# Antibody Fv mutations against a Lachnospiraceae acyl carrier protein

The target is an acyl carrier protein from Lachnospiraceae.

Target sequence: MCNLEKYDEIFVDVFSIEEKNLNENIVRGAVKDWDSLGHVKLITTIEDVFNIMFDTEDILEFDSYDKGKEILKKYNITV

Starting Fv, numbered sequentially along each chain: VH: DVQLQESGPGLVKPSQSLSLTCSVTGYSGDSSGRINWIRQFPGNKLEWMGYIFFDIFTDYNPSLKNRVSITRDTSKNQFFLKLNSVTAEDTARYYCTRGGLAFNYWGQGTLVTVSA VL: DIVMTQSQKFMSTSVGDRVSITCKASQNVRFRVAWYQQKPGQSPKLLIYSADDRYTGVPDRFTGSGSGTDFTLTINNMKSEDLADYFCQQSSSDVKTFGAGTKLELK

Predicted starting complex, target first:
Amino acid sequence: MCNLEKYDEIFVDVFSIEEKNLNENIVRGAVKDWDSLGHVKLITTIEDVFNIMFDTEDILEFDSYDKGKEILKKYNITV
Amino acid sequence: DVQLQESGPGLVKPSQSLSLTCSVTGYSGDSSGRINWIRQFPGNKLEWMGYIFFDIFTDYNPSLKNRVSITRDTSKNQFFLKLNSVTAEDTARYYCTRGGLAFNYWGQGTLVTVSA
Amino acid sequence: DIVMTQSQKFMSTSVGDRVSITCKASQNVRFRVAWYQQKPGQSPKLLIYSADDRYTGVPDRFTGSGSGTDFTLTINNMKSEDLADYFCQQSSSDVKTFGAGTKLELK
């Protein structure tokens, strides 16, 4: 699977969102299961799938599907 | 490089509690606040025991029946495992690891023997 | 719990061989499988994550494959230093589980 497919699968799995609906509107506050527990699951799953460890600031700033793509560039992951 | 080292008593009597420390070094600041405990029994079987994420979240293997707790001390980059009411079946090598889905940093492990 | 089954506990092999170690999950774990190598007296070392991604420094003779329930670790051109125990592990569920391991031995 390519990086984007892995990234999308994580959002589908963690938040029960259909892949076709993954777009700029996927933001914290608009996603039903993106509470504190959902955030921990999202972050830790991304870290494991891509074998990275986010800085604490990046964990806090990761608040949308699109922002996550931008943050991953810092870790040399292009999605 | 990140280094993890487990420490604690190697011998614990049945019905007592086992207490271990995981010390993390090789980071210049943020310890990331995340660690797993994994144990390996005689015969090589591996069991994930639990996970801590900063001061926000802990998750434990239900098989441990609420006997386990994981805590941290951020001022010392240390994490702690406590396992209550031990029996001989808790004899194992105990590891702390960093990572989530794929455990990429392991300590050397510390052997704990539970015996009268 | 998701049971990870490594059906062969021991495998006899020779230097230069192609060796395939299998792991079957009791339910769909997608691509969320890792493989570990463990030599006597050492901690497990990560080889493969996300089913087919090689961890840093792992020789390219190690390949992972599979998705869903059936996973394989393949060692091409087996070397004497590859004699070890190999474990699969899933993290699709909150409770992480490991296979019982497969020990590679010389014939």

All structures and binding outcomes here are computed, not measured.

## VH N104G

VH N104G is predicted to bind worse than the starting design, which remains the baseline. The asparagine in CDR-H3 hydrogen-bonds to target N51, and glycine has no side chain to do so. Contacts also lapse between VH F54 and target I59 and between VL R32 and target E9, so the cost may extend beyond one bond.

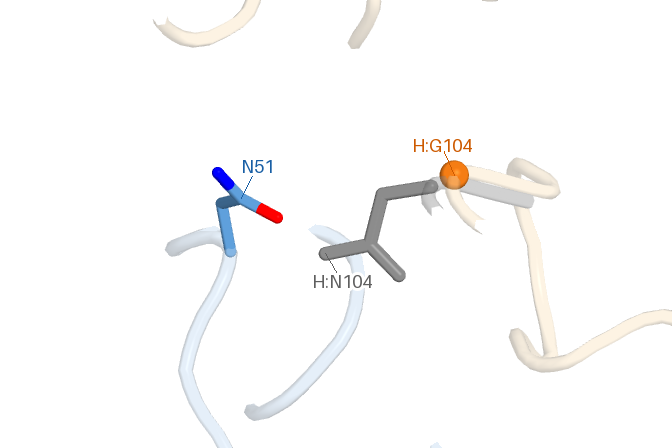
VH N104G near target N51, with the old side chain gray, the new one orange and target residues blue. Here and below, any dashes link polar atoms that lie close in one sampled model; the text counts only contacts that most of the models share.

## VH F53Q and VL R32N/Y55R

With VH F53Q and VL R32N/Y55R, computed binding goes down sharply. The mutant gives up aromatic packing on target V40, T44 and N51, along with salt bridges to target E9 and D13. It has no reliably modelled complex, and the three effects cannot be separated.

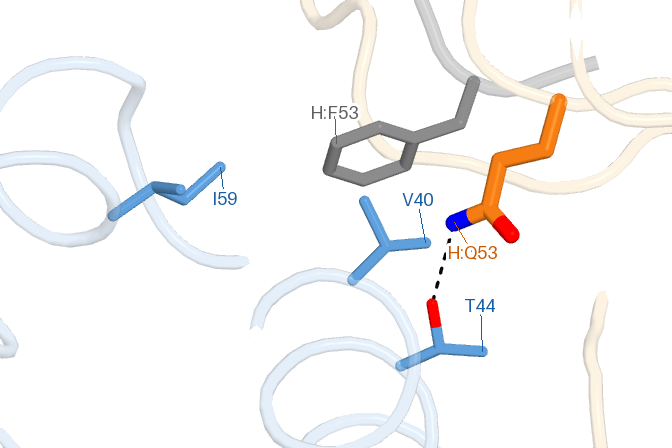
VH F53Q with target V40, T44 and I59.

## VH R34Q

VH R34Q comes out behind in the prediction. In CDR-H1, the arginine pairs with target E47, lies against M53 and hydrogen-bonds to the backbone of target F54. The shorter, neutral glutamine only rests on target T44. VH R98 picks up E47, but apparently cannot make up the loss.

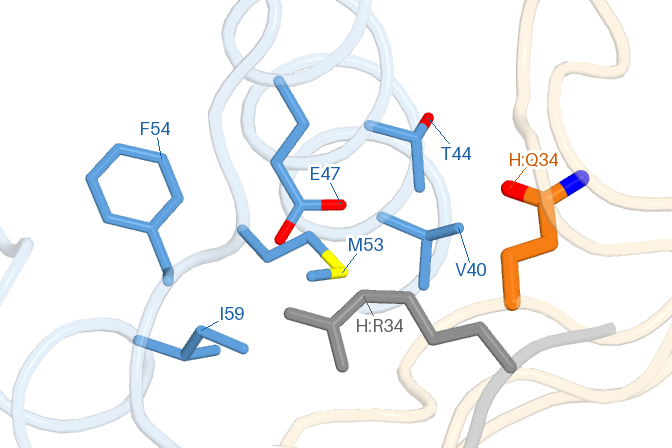
VH R34Q with target T44, E47, M53 and F54.

## VH D30V/N104V and VL R30Q

The mutant VH D30V/N104V with VL R30Q is predicted to bind far worse, and its placement is uncertain. VH D30 only grazes target T56, whereas the other two mutations remove the hydrogen bond to target N51 and salt bridges to E9 and D13. Those losses are plausible causes, though neither is isolated.

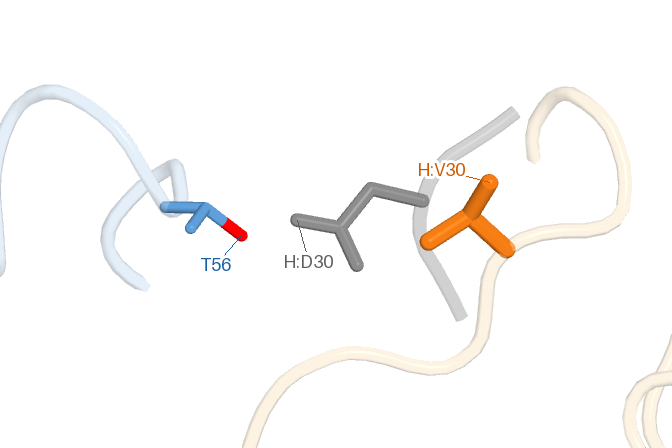
VH D30V near target T56, with the mutant overlaid on the baseline pose.

## VH R34W

Computed binding goes down steeply for VH R34W, with no dependable binding geometry. Tryptophan cannot form the salt bridge to target E47, and its rigid ring may fit poorly where a flexible arginine sits.

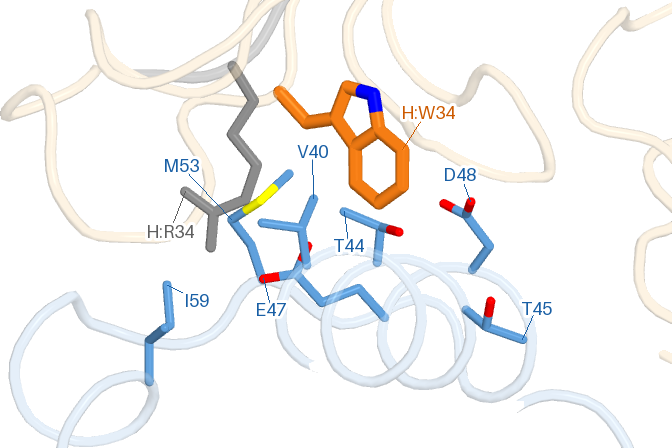
VH R34W overlaid on the baseline pose, near target T44, E47 and M53.

## VH F54I

VH F54I falls behind the baseline in the prediction. Isoleucine at this CDR-H2 position keeps the contact with target I59 and adds T56, while the VH G100 backbone loses its hydrogen bond to target D48. The flat ring may fit better, but the contacts give no clear explanation.

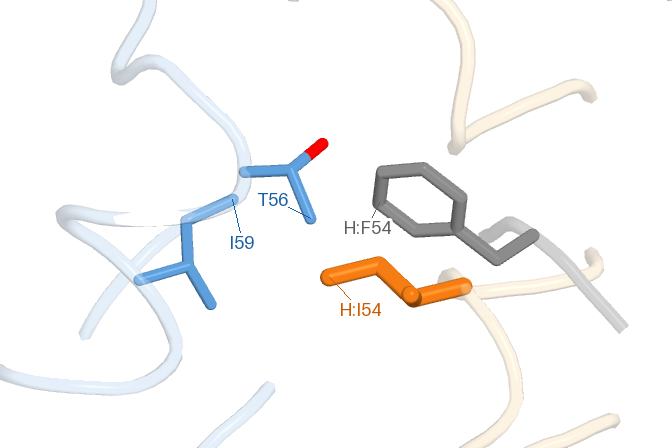
VH F54I with target T56 and I59.

## VL S92R

VL S92R is predicted to bind much better and becomes the baseline. The serine in CDR-L3 has no lasting contact, whereas arginine reaches target D13 and forms a salt bridge. VL R32 meanwhile moves from target E9 and D13 to D48 and V49. The gain probably comes from spreading positive charge across this acidic face.

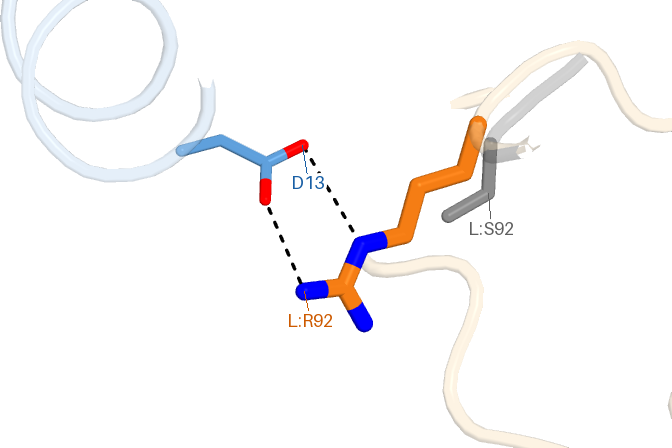
VL S92R with target D13.

## VH L101H

VH L101H comes out ahead in the prediction and is carried forward. Histidine in CDR-H3 lies against target D48 as leucine does, although the backbone hydrogen bond to it disappears. A polar ring may be a better neighbour for a carboxylate. VH R34 also shifts from target T44 toward E47 and M53, so the benefit could be indirect.

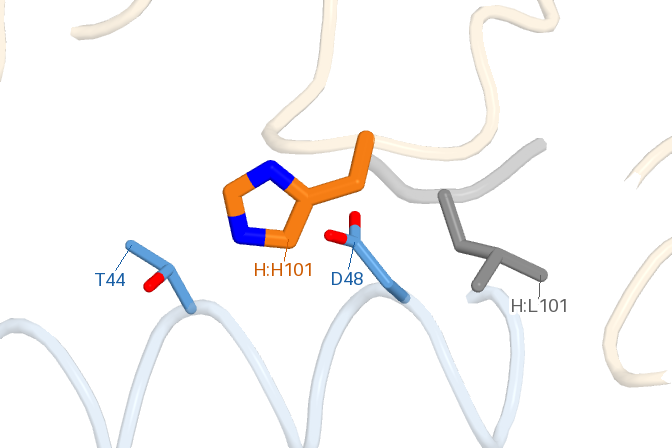
VH L101H with target T44 and D48.

## VL R32Y

With VL R32Y, computed binding goes down by a wide margin. Tyrosine in CDR-L1 retains the contact with target V49, adds T45 and hydrogen-bonds to D13. However, VH F53 loses target I43 and VH N104 loses target N51. Removing a positive charge near acidic residues may outweigh the new contacts.

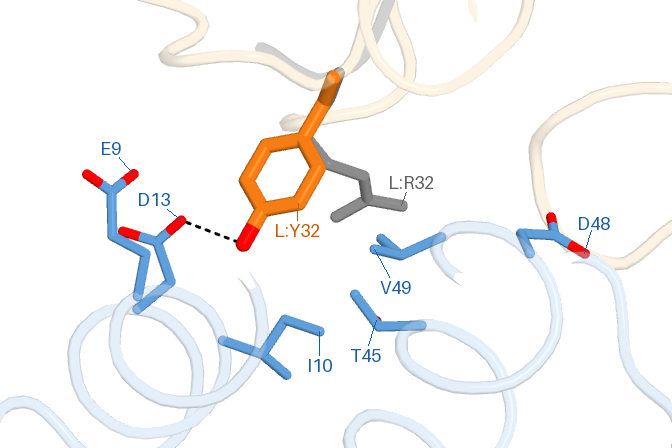
VL R32Y with target D13, T45, D48 and V49.

## VH D30N and VL R30K/Y49K

VH D30N with VL R30K/Y49K lands far behind in the prediction. VH N30 removes a like-charge pairing with target D55 but drops the hydrogen bonds to T56. VL K30 forms salt bridges to target E9 and D13. In the framework, VL K49 trades aromatic packing on target V49 and N51 for hydrogen bonds to N51 and the D48 backbone. The lost packing may matter, but no single mutation can be blamed.

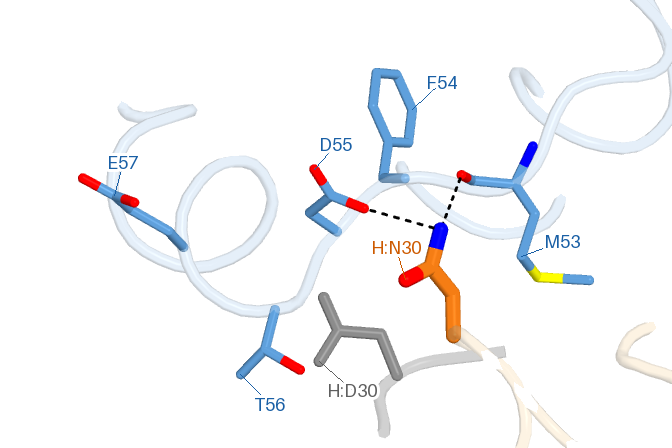
VH D30N with target D55 and T56.

## VH D30T

VH D30T leaves computed binding about level, so the baseline stays. Threonine in CDR-H1 only brushes the target, giving up the hydrogen bonds to T56 along with the repulsion from D55. The two effects may cancel.

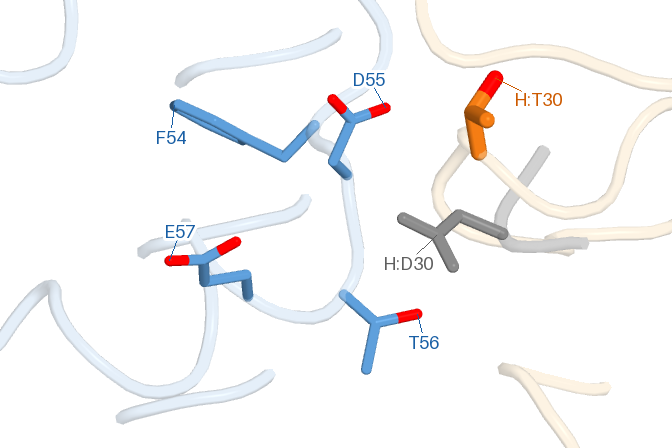
VH D30T with target F54, D55 and T56.

## VH R34M and VL R30Y/R32S

VH R34M with VL R30Y/R32S is predicted to bind much worse, and no convincing complex emerges. Three arginines go at once, taking salt bridges to target E47 and D13 with them. The result fits a need for positive charge without showing which position matters most.

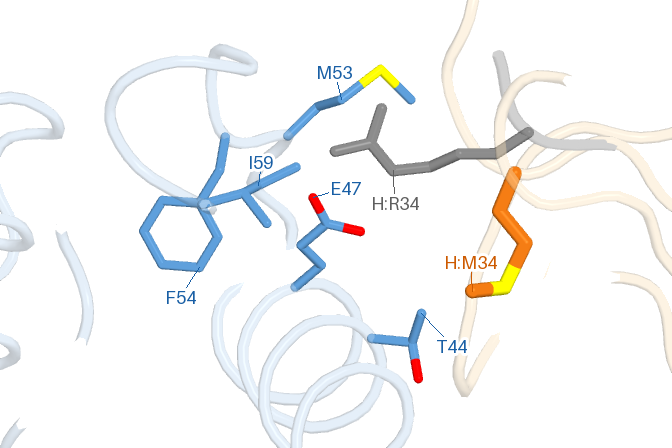
VH R34M overlaid on the baseline pose, near target E47, M53 and F54.

## VH D30T/F57M/G100P

Computed binding goes up with VH D30T/F57M/G100P, which becomes the baseline. VH M57 in CDR-H2 covers target L37 and V40, as phenylalanine does. VH P100 adds packing on target N51 and I52, where glycine has no steady contact, and may stiffen CDR-H3. VH R34 turns toward target T44 and D48 while keeping its E47 salt bridge. Since D30T alone is neutral, the gain probably involves one or both of the other mutations.

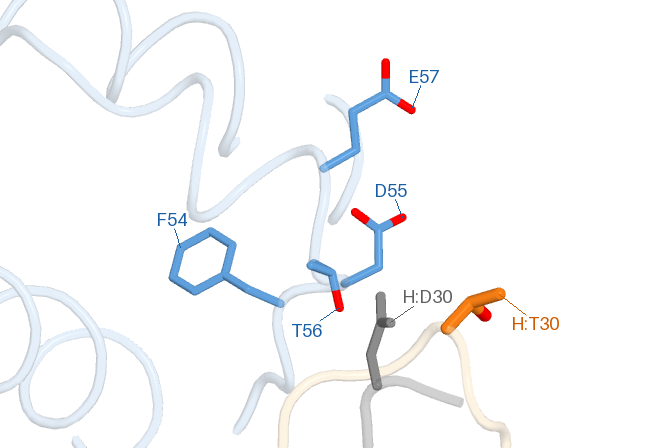
VH D30T with target F54, D55 and T56.

## VH F53Y/P100V and VL F31Y

The prediction puts VH F53Y/P100V with VL F31Y far behind. Both tyrosines preserve the phenylalanine contacts, and VL Y31 adds a hydrogen bond to target E9. VH V100 leaves target N51 and I52 for T44 and D48, while VH R34 loses those last two partners. A rearranged CDR-H3 or the cost of burying hydroxyls could be responsible.

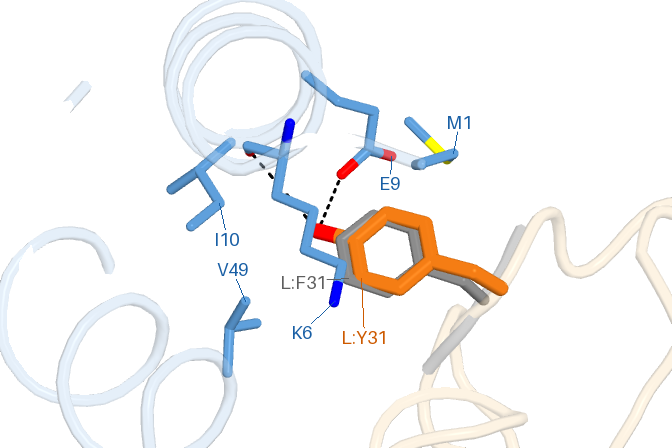
VL F31Y with target M1, K6, E9 and V49.

## VH F53K

VH F53K is predicted to bind worse. The CDR-H2 phenylalanine covers target V40 and T44, while lysine scarcely reaches T44. VH M57 also loses target L37, and VL D94 loses its salt bridge to target K41. This largely nonpolar patch seems to prefer a hydrophobic ring to added charge.

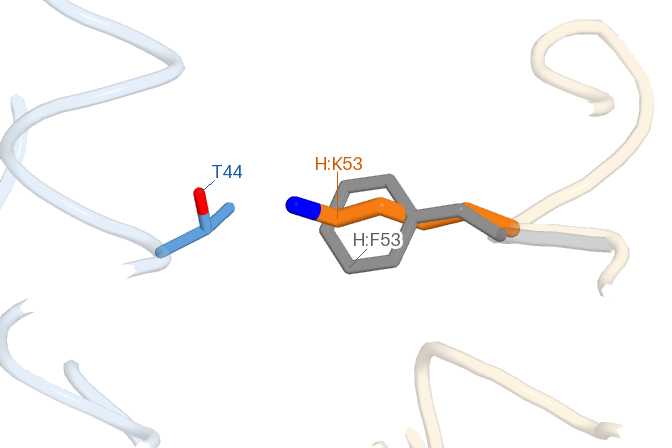
VH F53K near target T44, with the baseline binder overlaid on the new pose.

## VH R34Y

For VH R34Y, computed binding goes down heavily. Tyrosine still rests on target T44 but loses the hydrogen bond to its backbone and the salt bridges to E47 and D48. As with glutamine and tryptophan, a neutral side chain appears unable to replace arginine here.

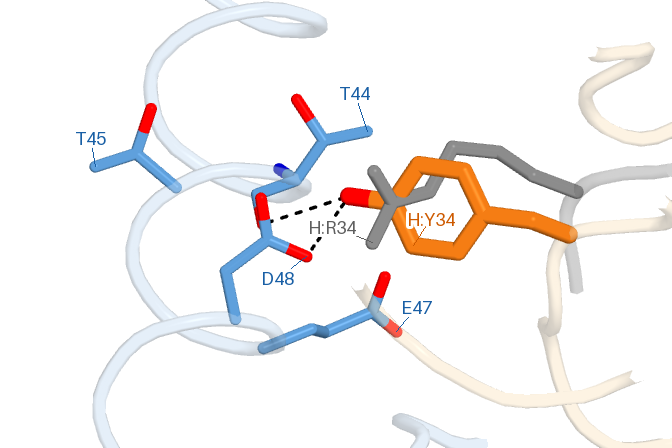
VH R34Y with target T44, E47 and D48.

## VL S50R

VL S50R comes out far behind in the prediction. The small CDR-L2 serine hydrogen-bonds to the backbone of target V49. Arginine loses that bond and lies against target D48 and V49 without forming a salt bridge. VH R34 also loses target T44 and D48, suggesting that the extra bulk disturbs the fit.

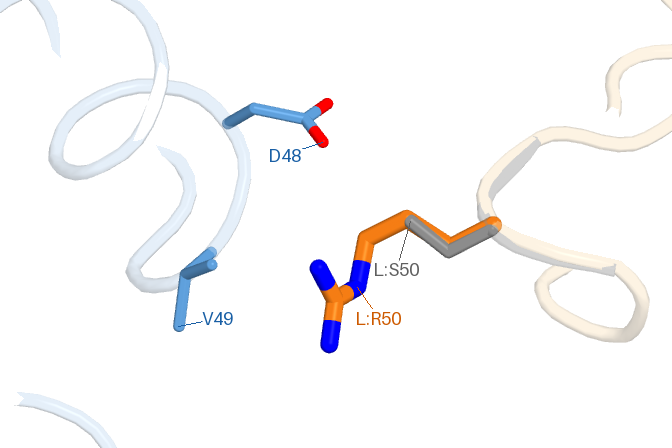
VL S50R near target D48 and V49, with the baseline binder overlaid on the new pose.

## Final design

The best design carries VH D30T/F57M/G100P/L101H and VL S92R. It is predicted to bind far better than the start, with a confidently modelled interface.

Final sequence: VH: DVQLQESGPGLVKPSQSLSLTCSVTGYSGTSSGRINWIRQFPGNKLEWMGYIFFDIMTDYNPSLKNRVSITRDTSKNQFFLKLNSVTAEDTARYYCTRGPHAFNYWGQGTLVTVSA VL: DIVMTQSQKFMSTSVGDRVSITCKASQNVRFRVAWYQQKPGQSPKLLIYSADDRYTGVPDRFTGSGSGTDFTLTINNMKSEDLADYFCQQSRSDVKTFGAGTKLELK

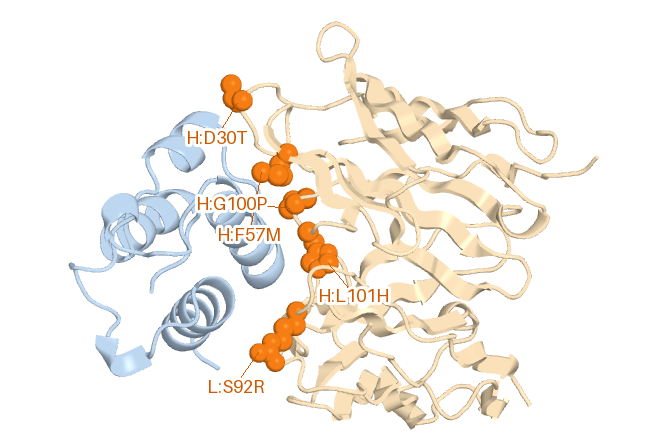
The final complex, with the target pale blue, the binder pale orange and the mutated side chains as orange spheres.

## What the target wants

The predictions favor positive charge placed within reach of the target's acidic residues. VH R34 serves E47 and D48, while VL R30, R32 and R92 gather around D13, with VL R30 also reaching E9. In the opposite direction, VL D53 and D94 pair with target K6 and K41.

Hydrophobic side chains are favored alongside these pairs: VH F53 on target V40 and T44, VH F54 on I59, VH M57 on L37 and V40, and VL F31 around V49. Near target D48 to I52, the best model uses VH P100 and H101, the rings of VL Y49 and Y55, and a small hydrogen-bonding VL S50. VH position 30 tolerates either aspartate or threonine.

The predictions argue against neutral replacements for VH R34 or VL R32, isoleucine at VH 54 and glycine at VH 104. They also disfavor adding positive charge indiscriminately, since lysine at VH 53 and arginine at VL 50 each sacrifice an existing contact without forming a salt bridge of their own.